The target was an arsenate reductase from an unclassified Bacteroidota.

Target sequence: MIKMYIKPTCSTCRTAMQMAKECETEIEMIEYLIDTPSEKELLELTQQLGVKPFDLVRTKESLYKEKYEGKKISDKQWLKILHKNPILIERPIITDGTHAIIGRPPTLIADFLNKKQKTKKKSK

Starting minibinder: SRETLRRYRRRLLEIFARIDFDSMDPEELKDYFVRVFEKNFRRLPRLTEEEAREILRIYFFDPLDDPDVPPEEREILRRMGEAFYEFWLRYFR

All structures, and every verdict on whether a swap helped, hurt or left binding alone, came from computation rather than measurement.

## Candidate 1: A17I/D68Y

Binder Ala17, on helix 1, touched target Met17 and made a backbone hydrogen bond to Gln18, while binder loop residue Asp68 formed salt bridges with target Arg58, Lys60 and Arg91. Computed binding went down, so the starting design remained the current lead. Ile17 additionally packed against target Gln18 and Lys21, but Tyr68 only rested against Arg58 and Lys60. The lost charge pairs may have outweighed the added packing, though neither swap was isolated.

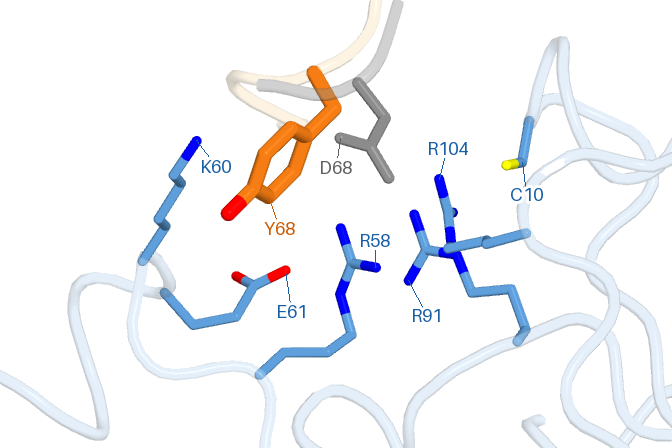
D68Y near target Arg58, Lys60 and Arg91, with the old side chain gray, the new one orange and target residues blue. Only one of the repeated predictions is pictured each time, with dashes for its possible hydrogen bonds; a bond that most other predictions lack is treated as absent in the text.

## Candidate 2: R18S

Binder Arg18, on helix 1, sat near the like-charged target Lys21. Predicted affinity was essentially unchanged, and the swap was not kept. Ser18 had no lasting contact with the target, so the repulsion it removed had probably been minor.

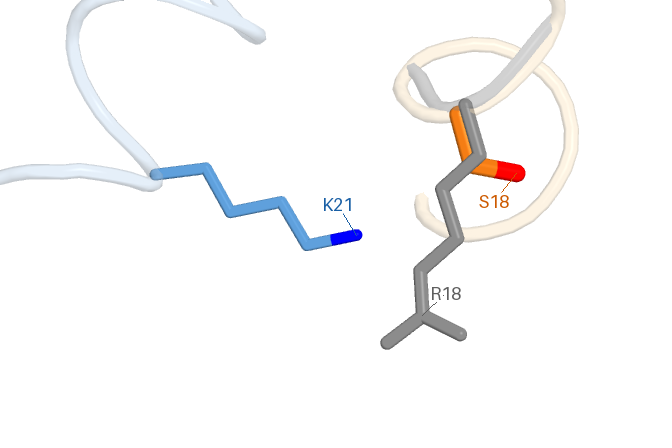
R18S beside target Lys21.

## Candidate 3: R9E/L13D

On binder helix 1, Arg9 formed salt bridges with target Glu31 and Asp35 and lay against Ile34, while Leu13 touched target Ile6, Pro8 and Glu31. The candidate scored far below the current lead, and no reliable bound arrangement emerged. Both swaps introduced negative charge where the target was already acidic or nonpolar, which likely brought repulsion and a penalty for burying charge.

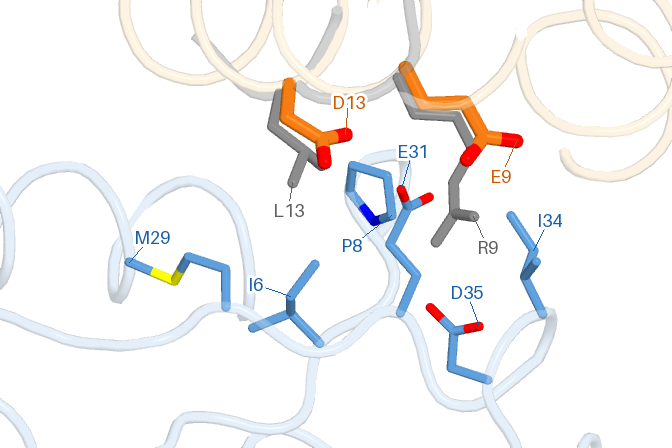
R9E/L13D overlaid on the starting design's pose, near target Ile6, Pro8, Glu31 and Asp35.

## Candidate 4: F21M/D68L

In the binder's loops, Phe21 lay against target Arg14, and Asp68 paired with target Arg58, Lys60 and Arg91. This was a poorer predicted binder. Met21 found no stable partner, and Leu68 merely grazed Arg58 and Lys60. Each swap gave up an interaction with little in return, so either could have been responsible.

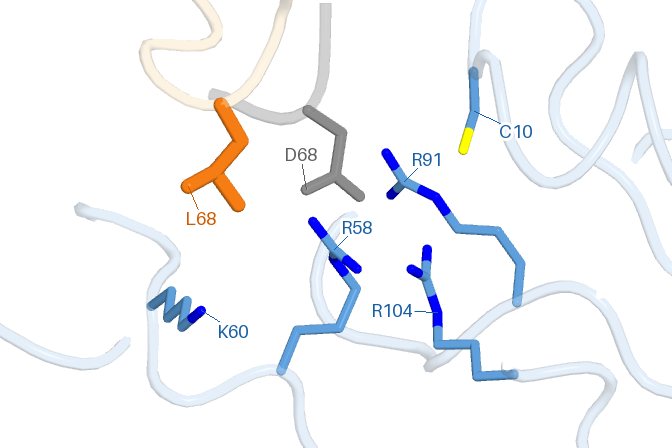
D68L near target Arg58, Lys60 and Arg91.

## Candidate 5: L13W/A17I

Binder Leu13 contacted target Ile6, Pro8 and Glu31, and Ala17, a helical turn away, met target Met17 and Gln18. The pair was predicted to stabilize the complex, and this became the current lead.

Trp13 packed against target Pro8, Met17, Met29 and Glu31 and hydrogen-bonded to Glu31. Ile17 kept the backbone bond to target Gln18 while packing on both Met17 and Gln18. Binder Glu14 also gained a salt bridge to target Lys21, although binder Phe16 left Pro8. The larger side chains probably covered the methionine patch more fully, with the indole NH suiting the acid at its edge.

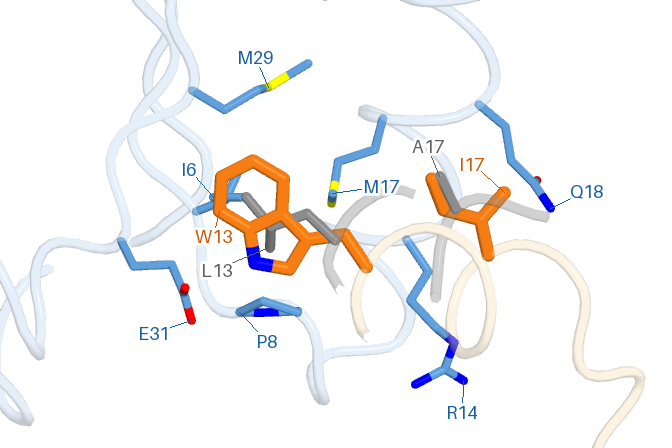
L13W/A17I against target Pro8, Met17, Gln18, Met29 and Glu31.

## Candidate 6: F21Q/P63N/E73V

Binder Phe21 and Glu73 (helix 4) both engaged target Arg14, by packing and a salt bridge respectively, and Pro63 (helix 3) touched target Thr9. Predicted affinity decreased sharply. Asn63 hydrogen-bonded to target Lys7 and Thr9, but Gln21 only brushed Gln18 and Val73 hardly reached Arg14. Releasing that arginine was a plausible cause, though replacing the proline could also have altered the backbone.

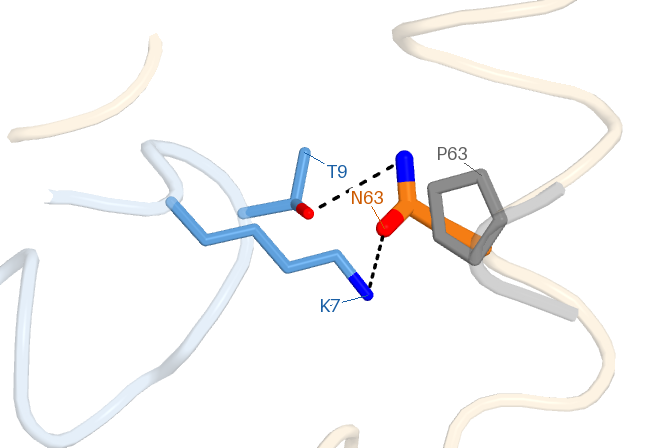
P63N near target Lys7 and Thr9.

## Candidate 7: F16I

Binder Phe16, on helix 1, packed against target Thr9 and Arg14. With this swap, the design scored below the current lead. Ile16 kept Arg14 but lost Thr9, and new contacts from binder Asp68 to target Cys10 and Ser11 did not compensate. The flat ring seemingly spanned this surface better than a shorter, branched chain.

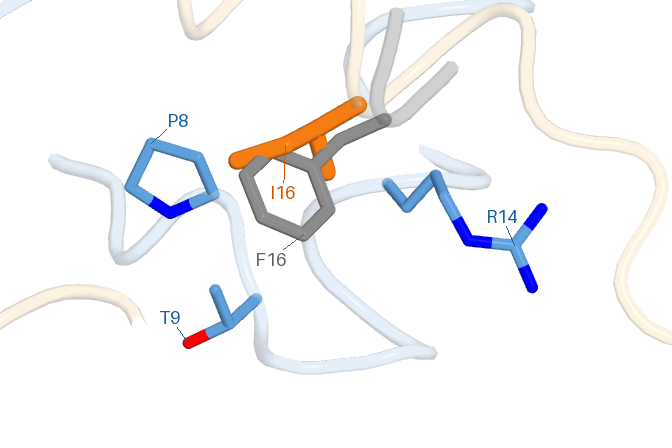
F16I near target Pro8, Thr9 and Arg14.

## Candidate 8: I17A

Binder Ile17 packed on target Met17 and Gln18. Returning it to alanine was predicted to destabilize the complex. The backbone bond to Gln18 survived but the packing vanished, suggesting that the isoleucine side chain made its own contribution alongside Trp13.

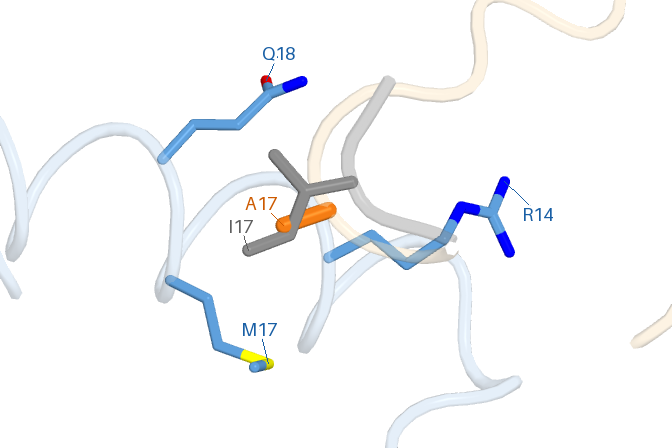
I17A near target Met17 and Gln18.

## Candidate 9: S1Q/R9Y/W13Y

Binder Ser1 had no steady partner, Arg9 engaged target Glu31, Ile34 and Asp35, and Trp13 covered target Pro8, Met17, Met29 and Glu31. Computed binding fell. Gln1 stayed off the target, Tyr9 retained only Ile34, and Tyr13 lost Met29 and the hydrogen bond to Glu31. The link from binder Glu14 to target Lys21 also disappeared. Aromatic packing apparently could not replace the polar interactions around Glu31.

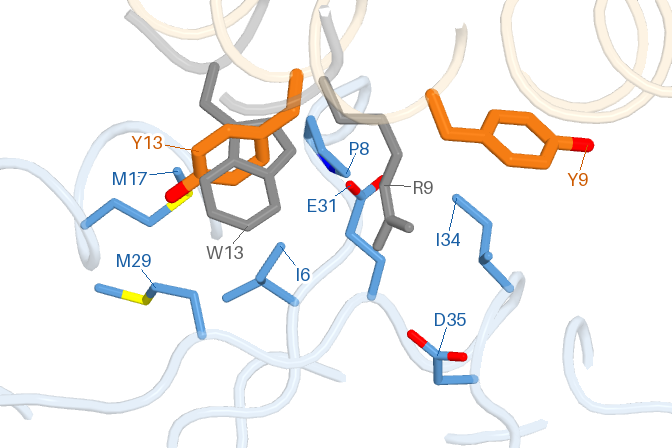
R9Y/W13Y near target Met29, Glu31, Ile34 and Asp35.

## Candidate 10: W13Y/I17A

Binder Trp13 and Ile17 both touched target Met17, with Trp13 also bonding to Glu31 and Ile17 to Gln18. The result was a much poorer predicted binder, whose placement on the target was uncertain. The drop exceeded that for I17A alone, implying that tyrosine was an inadequate substitute for the larger indole.

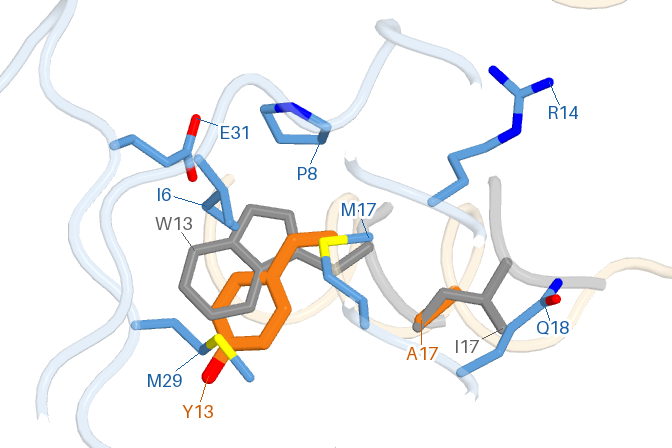
W13Y/I17A near target Met17, Gln18, Met29 and Glu31.

## Candidate 11: Y59L

Binder Tyr59, on helix 3, packed against target Pro8 and Glu31 and hydrogen-bonded to Glu31. Predicted affinity decreased. Leu59 made no consistent target contact, binder Trp13 slipped off both target methionines, and the salt bridge to target Asp35 passed from binder Arg9 to Arg6. Tyr59 therefore probably helped position helix 1 as well as holding Glu31.

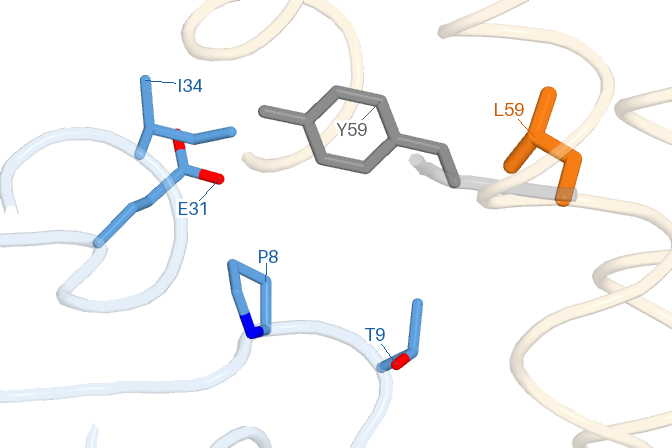
Y59L near target Pro8 and Glu31.

## Candidate 12: R9M/I58T

Binder Arg9 and Ile58 (helix 3) both lay against target Ile34, and Arg9 also paired with Glu31 and Asp35. These swaps were predicted to destabilize the complex severely, leaving no trustworthy pose to inspect. Methionine lacks the charge and threonine offers less nonpolar surface, so both may have loosened this end of the interface.

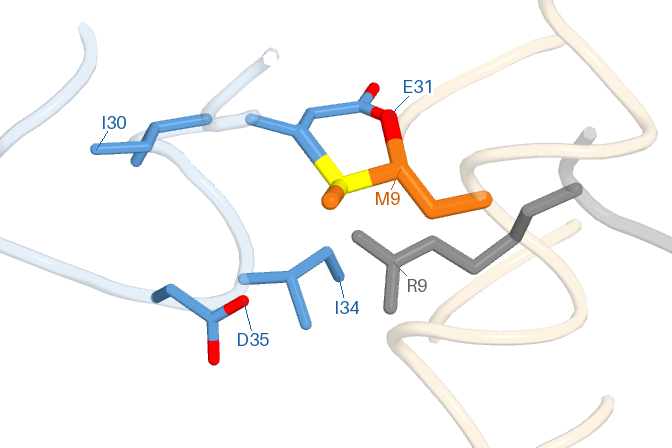
R9M near target Glu31, Ile34 and Asp35.

## Candidate 13: F21Y/D66Y

Binder Phe21 rested on target Arg14, and binder loop residue Asp66 formed salt bridges with target Lys7, Arg58 and Arg91, albeit close to Glu61. Computed binding went down steeply. Tyr21 preserved the Arg14 contact, whereas Tyr66 traded the salt bridges for packing on target Lys7 and Ile87. That made the lost acid the likelier cause, although the swaps were not separated.

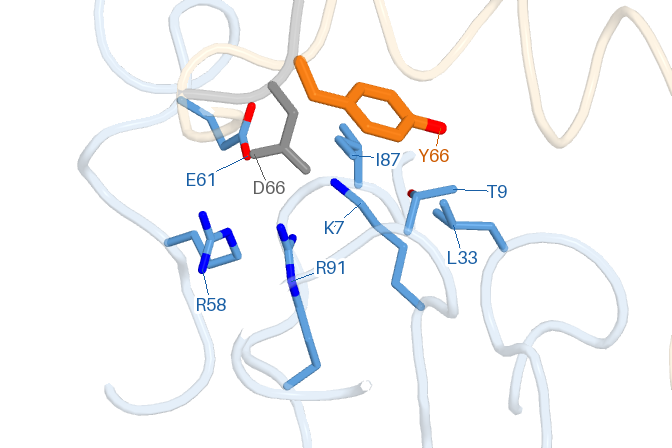
D66Y near target Lys7, Arg58, Ile87 and Arg91.

## Candidate 14: D62E

Binder Asp62, on helix 3, had no persistent contact with the target. The candidate scored above the current lead and replaced it. Glu62 formed a salt bridge with target Lys7, presumably because the extra methylene brought the same charge within reach.

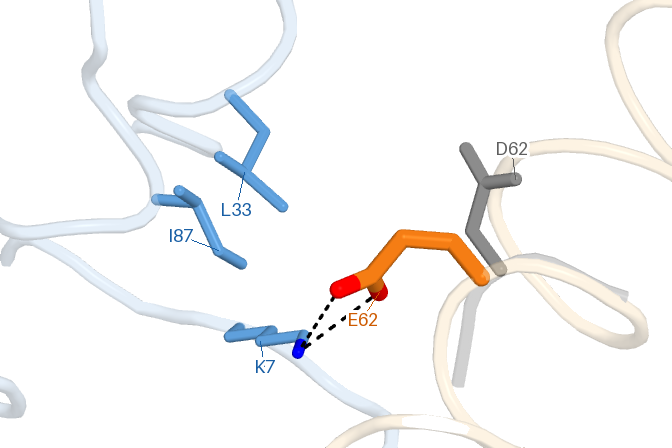
D62E near target Lys7.

## Candidate 15: W13Y/S23G/E62N

Binder Trp13 lay on target Ile6, Pro8, Met17, Met29 and Glu31, Ser23 sat in a loop without a regular partner, and Glu62 paired with target Lys7. Predicted affinity decreased greatly, and the model could not settle on a convincing complex. Shrinking the indole and removing the acid each undid a previously favored feature, and glycine may have added loop flexibility.

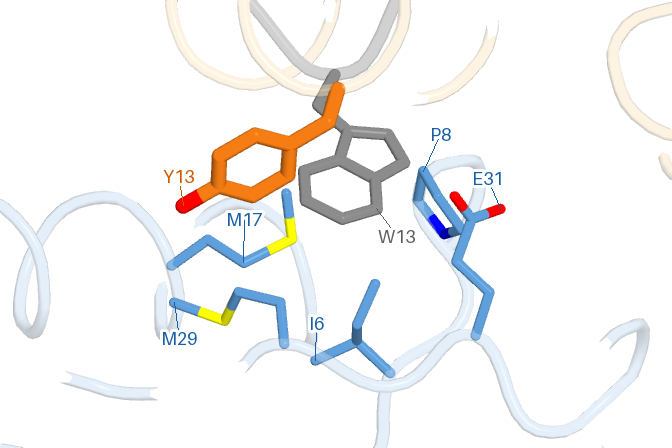
W13Y near target Pro8, Met17, Met29 and Glu31.

## Candidate 16: E28S/D68F/L77F

Binder Glu28 (loop) and Leu77 (helix 4) had no stable target contacts, while Asp68 formed salt bridges with target Arg58, Lys60, Arg91 and Arg104. Computed binding went up, and all three swaps were carried forward.

Ser28 remained off the target, Phe68 packed on target Lys60 and Glu61, and Phe77 reached Thr9 as binder Phe16 shifted from Thr9 to Pro8. The new packing may have outweighed the lost salt bridges. Since the candidates with Tyr68 or Leu68 had scored lower, and position 68 was never changed alone, Phe68 could not be credited by itself.

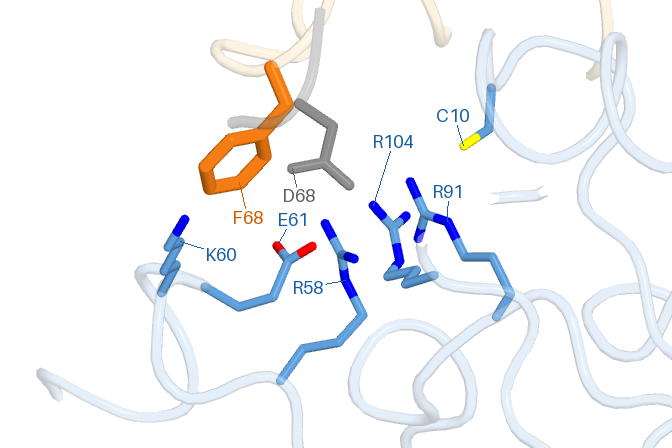
D68F near target Arg58, Lys60, Glu61 and Arg91.

## What the predictions favored

Candidate 16 was the best overall, combining L13W/A17I/E28S/D62E/D68F/L77F. It was a far better predicted binder than the starting design, with a confidently modelled interface.

Final sequence: SRETLRRYRRRLWEIFIRIDFDSMDPESLKDYFVRVFEKNFRRLPRLTEEEAREILRIYFFEPLDDPFVPPEEREIFRRMGEAFYEFWLRYFR

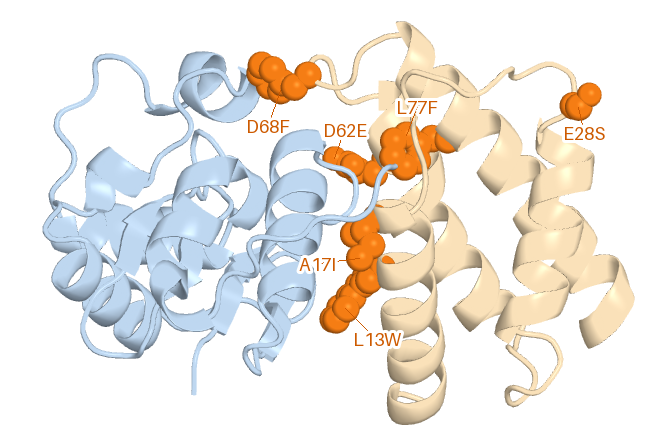
The whole final complex, with the target pale blue, the binder pale orange and side chains that differ from the start as orange spheres.

The predictions favored large nonpolar side chains on binder helix 1: Trp13 over target Pro8, Met17 and Met29, Ile17 against Met17 and Gln18, and an aromatic Phe16 by the Pro8 loop. Target Glu31 was best served by hydrogen bonds from binder Trp13 and Tyr59 and a positive Arg9, which also reached Asp35 and shared Ile34 with binder Ile58.

The target's basic residues favored acids of sufficient reach, with binder Glu62 and Asp66 at Lys7, and Glu73 alongside Phe21 at Arg14. Binder Phe68 and Phe77 were supported only as part of a combination, and position 18 tolerated serine.

The changes to avoid, by these predictions, were smaller side chains at binder positions 16, 17 and 59. Candidates that put acids at 9 and 13, replaced Trp13 with tyrosine, neutralized Arg9 or Asp66, or let go of target Arg14 also scored lower, though each carried several swaps at once.